A surface made mostly of loops and helices, with acidic, basic and neutral polar side chains close together, poses an awkward chemical problem. Such groups are comfortable in water, so a binder has to repay the cost of covering them with a good match in shape and polarity. Here the surface belongs to human ENPP4, an ectonucleotide pyrophosphatase/phosphodiesterase, and the binder is a nanobody.

Target sequence: LPPKLLLVSFDGFRADYLKNYEFPHLQNFIKEGVLVEHVKNVFITKTFPNHYSIVTGLYEESHGIVANSMYDAVTKKHFSDSNDKDPFWWNEAVPIWVTNQLQENRSSAAAMWPGTDVPIHDTISSYFMNYNSSVSFEERLNNITMWLNNSNPPVTFATLYWEEPDASGHKYGPEDKENMSRVLKKIDDLIGDLVQRLKMLGLWENLNVIITSDHGMTQCSQDRLINLDSCIDHSYYTLIDLSPVAAILPKINRTEVYNKLKNCSPHMNVYLKEDIPNRFYYQHNDRIQPIILVADEGWTIVLNESSQKLGDHGYDNSLPSMHPFLAAHGPAFHKGYKHSTINIVDIYPMMCHILGLKPHPNNGTFGHTKCLLVDQWCI

Starting nanobody: EVQLVESGGGVVQPGRSLRLSCAASGFTFDDYAMHWVRQAPGKGLEWIGNIYESGSTFYNPSLKSLVTISRDDSTNTLYLQMNSLRAEDTAIYYCARGYTVYFRSGEWQTKFDYWGKGTLVTVSS

The two are predicted to dock like this:
Amino acid sequence: LPPKLLLVSFDGFRADYLKNYEFPHLQNFIKEGVLVEHVKNVFITKTFPNHYSIVTGLYEESHGIVANSMYDAVTKKHFSDSNDKDPFWWNEAVPIWVTNQLQENRSSAAAMWPGTDVPIHDTISSYFMNYNSSVSFEERLNNITMWLNNSNPPVTFATLYWEEPDASGHKYGPEDKENMSRVLKKIDDLIGDLVQRLKMLGLWENLNVIITSDHGMTQCSQDRLINLDSCIDHSYYTLIDLSPVAAILPKINRTEVYNKLKNCSPHMNVYLKEDIPNRFYYQHNDRIQPIILVADEGWTIVLNESSQKLGDHGYDNSLPSMHPFLAAHGPAFHKGYKHSTINIVDIYPMMCHILGLKPHPNNGTFGHTKCLLVDQWCI
Amino acid sequence: EVQLVESGGGVVQPGRSLRLSCAASGFTFDDYAMHWVRQAPGKGLEWIGNIYESGSTFYNPSLKSLVTISRDDSTNTLYLQMNSLRAEDTAIYYCARGYTVYFRSGEWQTKFDYWGKGTLVTVSS
């Protein structure tokens, strides 16, 4: 029988939270499994793009989810968190749950992972929850464990998504030790509940579990605002996304819009699409707008209003503050092994290997993760 | 049920200070962000600022130097301190309970589910 895999994401879990806060339950999980201390994610370092990169192994330009807010000029379609259900947006790649459930005698299950409530290539996860942020972690866990135990054909791949610590990171900022300690303690308790539930149901010994995240979080401030309205009139462009990577669709000549923006702030880089640094792998998709603005870490782009965010993400993916971690436990993984760094796109080919799936063409490198796995020669 | 009752309004001279109070009942006060909003005669609502359950405060930039919001969770009371009052500060001042609708995109919206009846402040010489 193929092994089973549960993929869990705690949104916005910055890698160095592990060093700076107490996680007795997560540390026990790691002690009996593996840890990757830093996962280098994809640019832009936002929720929808990075969750899709995990499950496709592709850079954003290749899988087509290039931001949390997108516009397609040909179809005139808009994408947002509240408008994410059109398969049009998701069909530029094949996520692992689709590949998995097309195998003979396999199902996939999902509790809130981005894209799992959308039919992609006419295939929707066999068991899924429509996204609703008010559904508790316990209810999400109840559904996932029920599906792992009681489904025919059996569920061999499951995903579970939770909104914290991202929500609280935005609200308090990662430097607020008191509030972040309380939030992270609660998350550790949820991890303890997860492990205990899997043990009680007899799943723990034969289920592979990955706990990871999509990005980190950096501190913002009312003293670090970039006011676009002071540089350019709204009438010259359509704003597709604002901060910290603004996506600008010119209404007039692109060069004129660029020239109005290029000296707006020393804390913001302004790129014509063709000038976006190659290291971002963020150019070759029509959903990437003709001009993007990339704020320096901790700076917020605004439209002549204050920002109430004390933490944010989306910045340059070379920044350690943007990096999550990965921990894993199960029969496929070594026990007590720590690894320094992988790329987030490397998770996909590793998961395909664990599940015995043939990966689609992707940007991941299996060699980067093979030392985590018991069945591989680690040089 | 949820009740928010403002007090402390009245007639004051320009340049003076005034402290408004909002007594809250019917809910766990220290779990909610609380807001002050005002409405000048013939005008729309103007957000003054808020205080989160953490104690963090945010203000309308145009009013930031003139107001201070605080809360006392032991007495379930929200306060608005206003200094150097001007005639244009004449308004009905409302206390409101906020809650946040969080989106995975990192956006959120603050919504006000309960409002007080307001207290009138008149600044006149």

Every structure and outcome below reflects how a computational model sees the interface, and none comes from an experiment. Residues are numbered sequentially along each chain, without an antibody numbering scheme. Each variant is made from the best design so far, called the parent sequence, and compared with it.

The first variant combines E53I and Y59K in CDR2 with S105N in CDR3. The set is predicted to be neutral. Neither the starting nanobody nor the variant can be placed reliably on the target, so there are no contacts to compare, and the parent sequence stays.

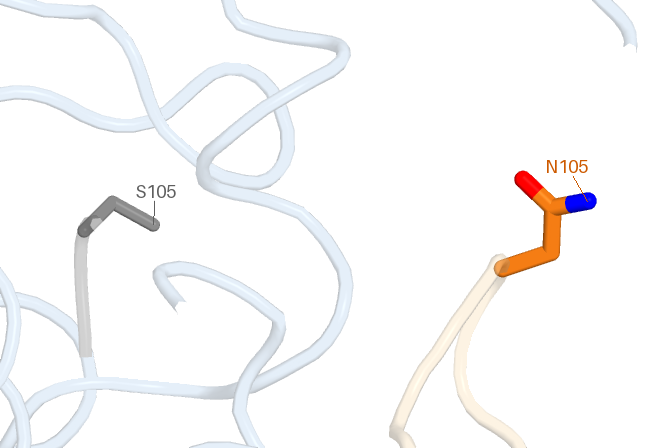
Binder substitution S105N, with the old binder laid onto the new pose, the old side chain gray and the new one orange; target residues, blue in close-ups, are too distant to be drawn here. Each close-up shows one of several predicted models, with close polar atoms joined by dashes; the text counts only contacts that most of the models share.

With N50Y in CDR2 and R104I in CDR3, predicted affinity remains just as poor. Both substitutions make the loops more hydrophobic, but no dependable binding mode emerges, and neither is kept.

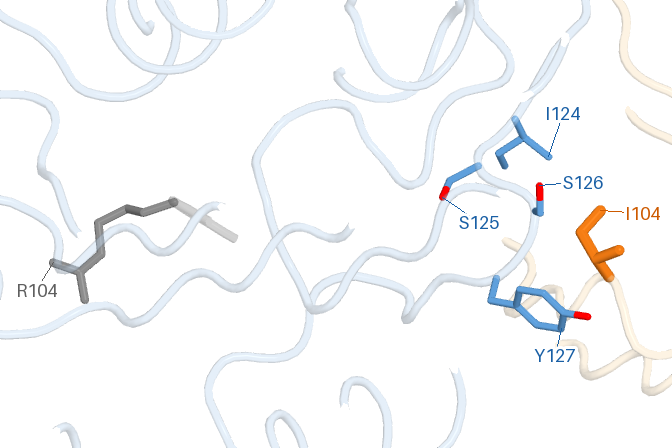
Binder substitution R104I, with the old binder laid onto the new pose, beside target I124, S125, S126 and Y127.

The next variant carries T57H in CDR2 and Y99E, Y102W, F103L and W108Y in CDR3. Predicted affinity increases greatly, and the nanobody now takes up a defined position. Binder W102 rests against target A167, H170, K171 and K309. A broad indole ring suits such a patch, since it can cover a methyl group, a histidine ring and the hydrocarbon stems of lysines. Binder Y108 lies against target Q308 and K309 and hydrogen-bonds to the backbone of Q308, using both its ring and its hydroxyl.

Binder H57 makes a backbone hydrogen bond to target Q222, binder L103 only grazes target D81 and D166, and binder E99 has no consistent partner. The two aromatics are plausible sources of the gain, but the five substitutions arrive together and none can be singled out. All five enter the parent sequence.

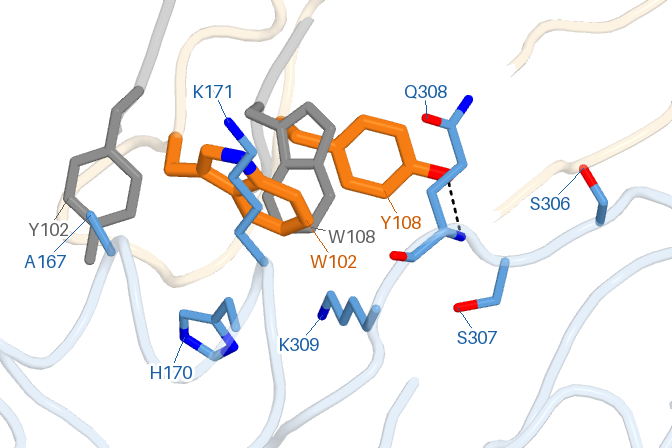
Binder substitutions Y102W and W108Y with target A167, H170, K171, S306, S307, Q308 and K309.

Pairing H57K in CDR2 with V101Y in CDR3 is predicted to be neutral. The backbone hydrogen bond from binder position 57 to target Q222 disappears, which suggests that it contributes little. Neither valine nor tyrosine at binder position 101 engages the target steadily. The parent sequence is unchanged.

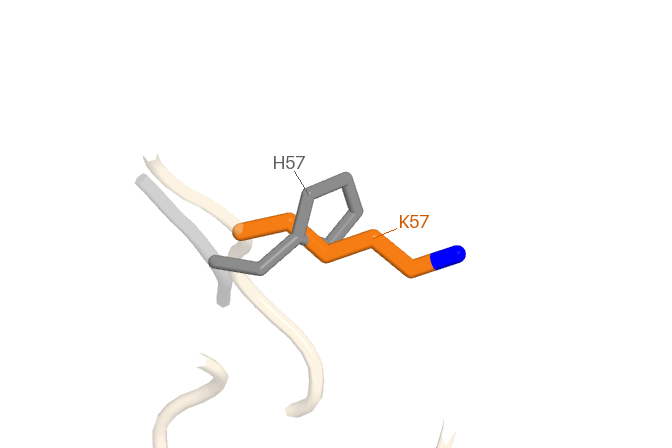
Binder substitution H57K, with no target residue near enough to be drawn.

T110I alone, in CDR3, leaves predicted affinity about the same. Threonine has no lasting contact here, and isoleucine merely brushes target Q308. Elsewhere, binder S105 gains a hydrogen bond to target D81, while binder Y52 and P61 lose their packing against target K171 and S306, respectively. These shifts may cancel, and the variant is set aside.

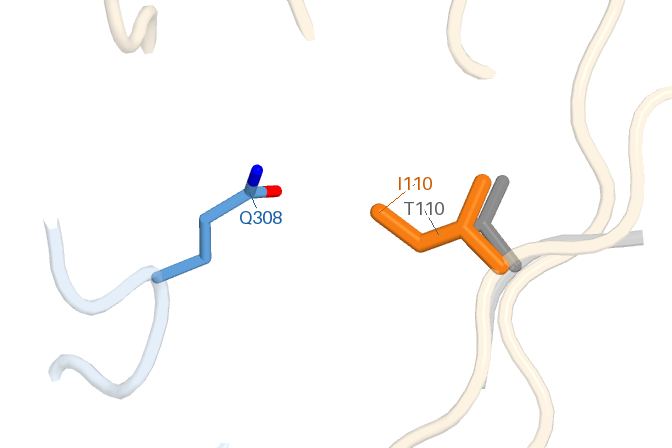
Binder substitution T110I beside target Q308.

When T110I comes with R97K, at the base of CDR3, the predicted effect is slightly positive. Binder I110 again skims target Q308, and position 97 holds no steady contact with either side chain. Binder E107 also comes near target D241, a meeting of like charges that would normally be unfavorable. The contacts do not explain this small gain, but both substitutions are carried forward.

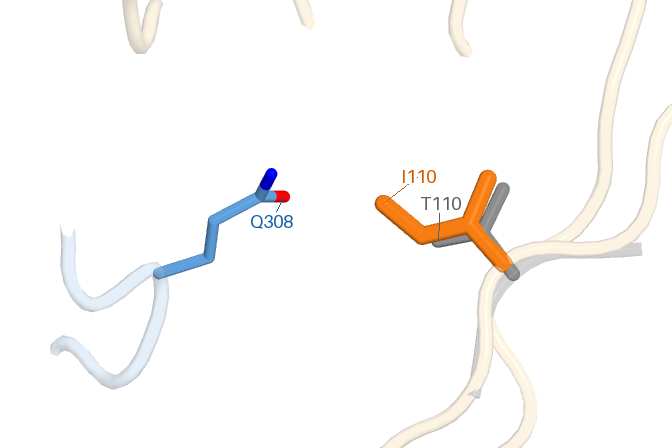
Binder position 110, changed from threonine to isoleucine, with target Q308.

A variant with R104N and S105N in CDR3 is predicted to bind more weakly. In the parent sequence, binder R104 forms salt bridges with target D81 and D84, packs against target F48, D81, Y131 and Y161, and makes hydrogen bonds involving backbone atoms with target T47 and D81. Arginine fits this mixed environment because its flat, positive guanidinium group can pair with carboxylates and lie against aromatic rings. Binder S105 adds packing and backbone hydrogen bonds to target N68 and D81.

With two asparagines, the nanobody adopts a different pose, in which its N104 lightly touches target M146 and W147, and its N105 target Y127 and W147. Losing arginine's reach and charge is a likely cause, although the serine substitution may share the blame. R104 and S105 stay.

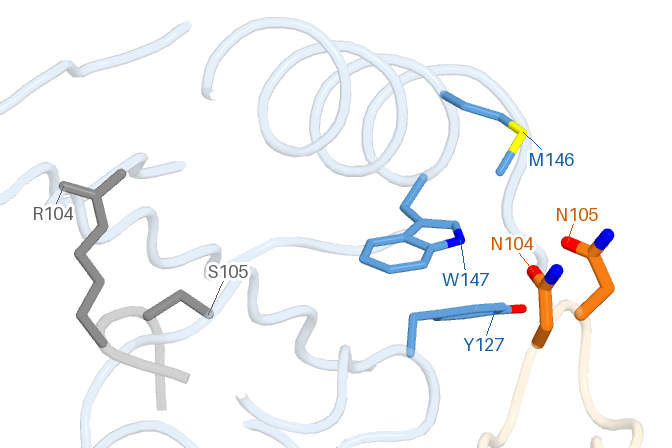
Binder substitutions R104N and S105N, with the old binder laid onto the new pose, near target Y127, M146 and W147.

D30E in CDR1 together with H57K has no appreciable predicted effect. Neither position has a stable target partner before or after, since binder H57 no longer holds target Q222 in this parent sequence. Hydrogen bonds appear from binder E53 to target Y172 and from binder S105 to target D81, while binder P61 leaves target S306 and binder E107 moves away from target D241. Extra hydrogen bonds in a model need not mean a better design, and the pair is dropped.

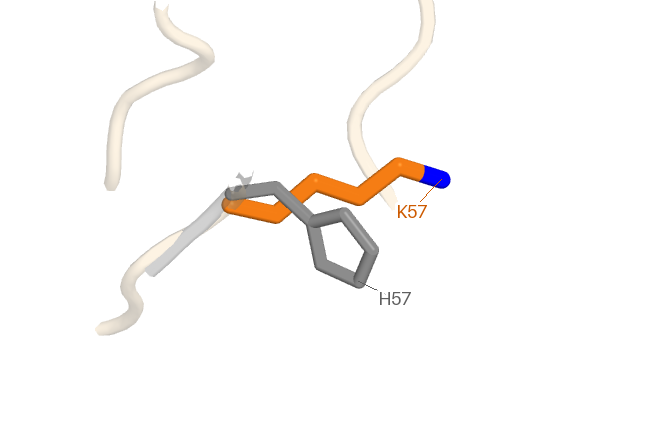
The H57K substitution in the binder, with no target residue within drawing distance.

Combining H57R with the reversions K97R and I110T is predicted to be neutral. Binder positions 57 and 97 remain without steady contacts, the light touch of position 110 on target Q308 is lost, and binder E107 no longer sits near target D241. This fits the view that K97 and I110 offer little, and the parent sequence stands.

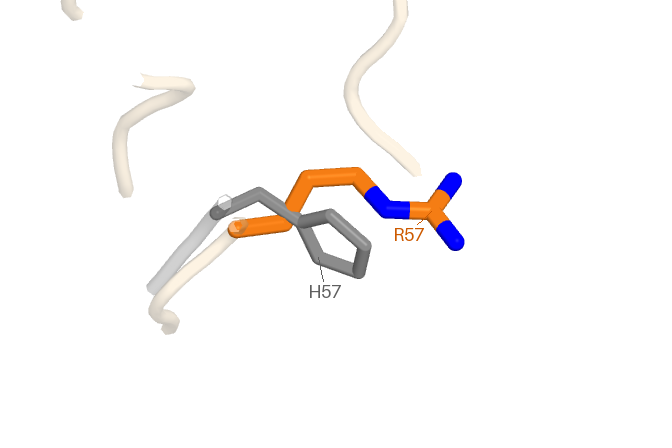
Binder substitution H57R, with no target residue close enough to show.

H57K is next joined by the framework substitution K64R, and predicted affinity increases. Neither position contacts the target consistently, before or after. The gains lie in CDR3, where binder W102 and I110 now pack against target Q308 and binder S105 hydrogen-bonds to target D81. The benefit may be an indirect settling of the interface, though the contacts do not show how the substitutions produce it. This variant becomes the parent sequence.

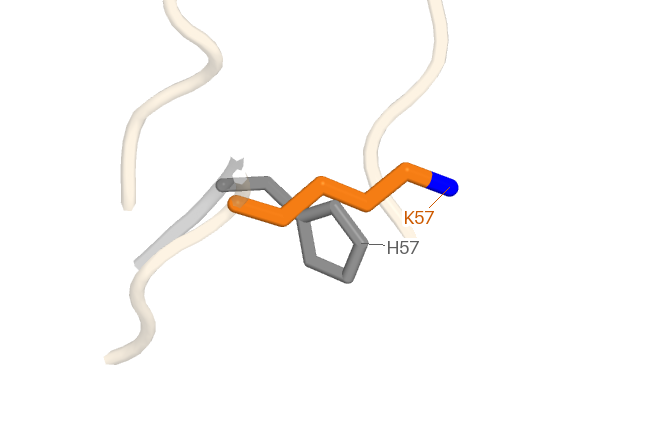
Binder position 57, changed from histidine to lysine, with no target residue near enough to appear.

The reversion R64K, on its own, barely changes predicted affinity. Neither side chain has a steady partner. Binder S105 loses a hydrogen bond to target D81, and binder R104 approaches the like charge of target K85. Arginine at position 64 thus seems dispensable, yet H57K is predicted to be neutral in its other pairings, so the preceding gain is hard to assign. The parent sequence keeps R64.

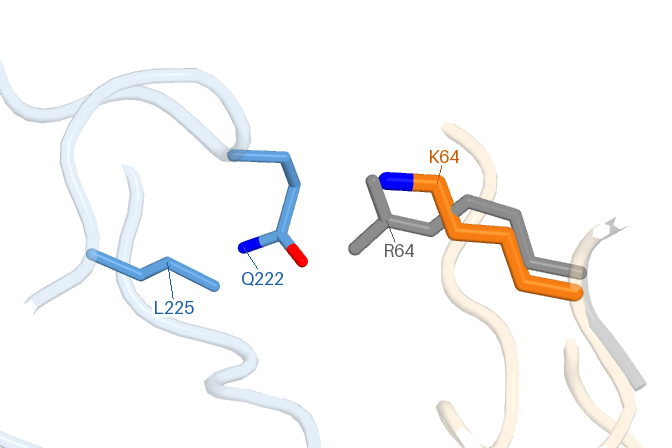
Binder substitution R64K with target Q222 and L225.

Two charge reversals in CDR3, E107R and K111E, are together predicted to be neutral. Binder E107 forms a salt bridge with target K309 that arginine cannot replace, while position 111 has no regular contact either way. Binder R104 and S105 also lose some contacts with target D81, and R104 gains packing against target Y161. The bridge to K309 appears expendable, perhaps because water competes well for both charges. Neither substitution is adopted.

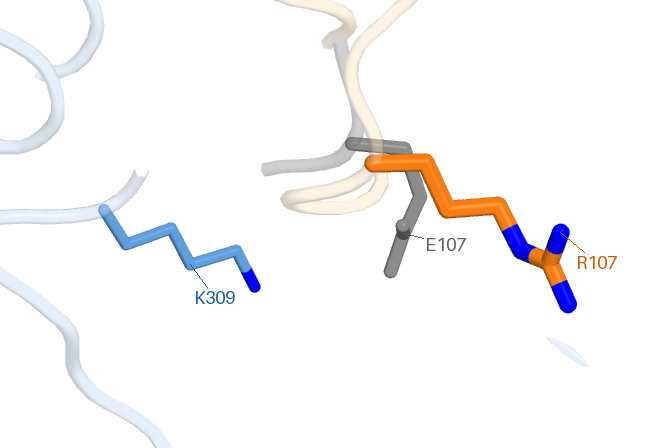
Binder substitution E107R beside target K309.

The single CDR2 substitution E53Y is predicted to be strongly deleterious. Binder E53 forms a salt bridge with target K171, and with tyrosine in its place the nanobody can no longer be positioned with confidence. The missing negative charge, the added bulk or both may be responsible. Target K171 also supports binder W102, so a disturbance here could spread to CDR3. E53 is retained.

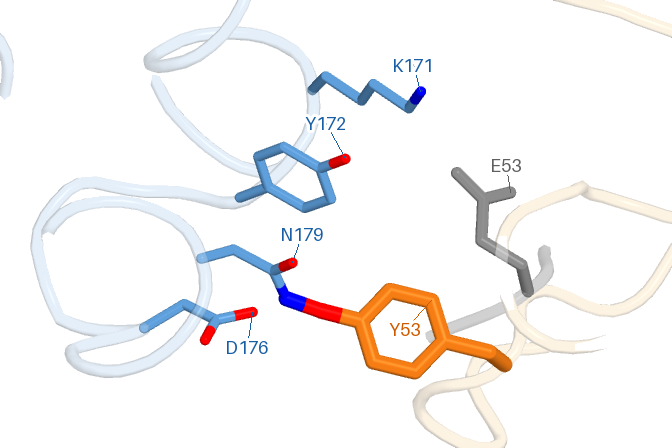
Binder substitution E53Y with target K171, Y172, D176 and N179.

For D30E in CDR1 with K111E in CDR3, the predicted effect is negligible. Neither position makes a persistent target contact in either form, which probably explains why even a charge reversal is tolerated. The parent sequence stays as it is.

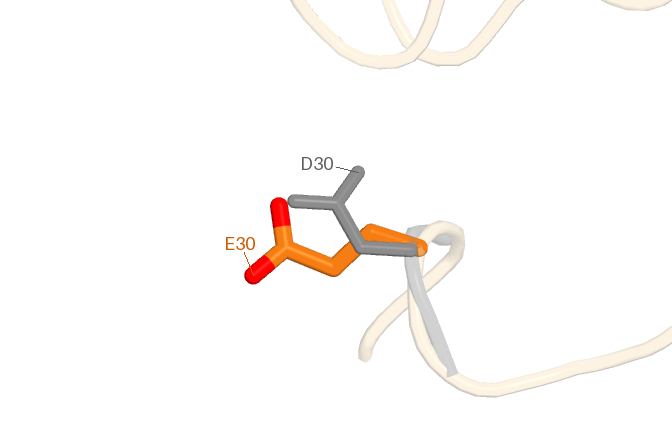
Binder substitution D30E, with no target residue close enough to be drawn.

The best design overall is the variant that introduces H57K with K64R. Relative to the start it carries T57K, K64R, R97K, Y99E, Y102W, F103L, W108Y and T110I. It is predicted to bind far more tightly than the starting nanobody, although confidence in its modelled interface is only moderate.

Final sequence: EVQLVESGGGVVQPGRSLRLSCAASGFTFDDYAMHWVRQAPGKGLEWIGNIYESGSKFYNPSLRSLVTISRDDSTNTLYLQMNSLRAEDTAIYYCAKGETVWLRSGEYQIKFDYWGKGTLVTVSS

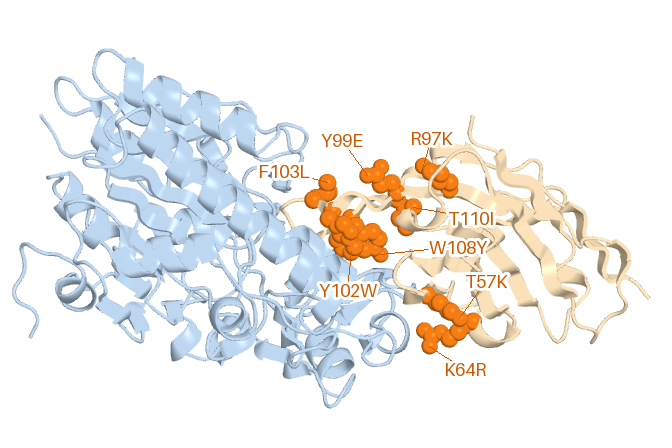
The whole final complex, with the target pale blue, the binder pale orange and the side chains that differ from the start as orange spheres.

Against this target, the predictions favor a CDR3 that combines aromatic packing with a well-placed positive charge. Binder W102 provides a large ring against target A167, H170, K171, Q308 and K309, and binder Y108 a hydrogen-bonding aromatic at target Q308 and K309. The long, basic binder R104 reaches target D81 and D84, with the small, polar S105 beside it. The evidence for these four comes from contacts and grouped substitutions, whereas the preference for glutamate over tyrosine at binder position 53, opposite target K171, is tested alone. Binder N50, Y52, F58 and I110 extend the interface around target Q308.

The predictions tolerate the substitutions tried at binder positions 30, 101, 107 and 111, and give no clear chemical rule for 57, 64 or 97. They favor keeping the aromatic pair and the acidic E53, and they argue against putting a bulky, neutral ring at position 53 or replacing R104 and S105 together with short, neutral amides.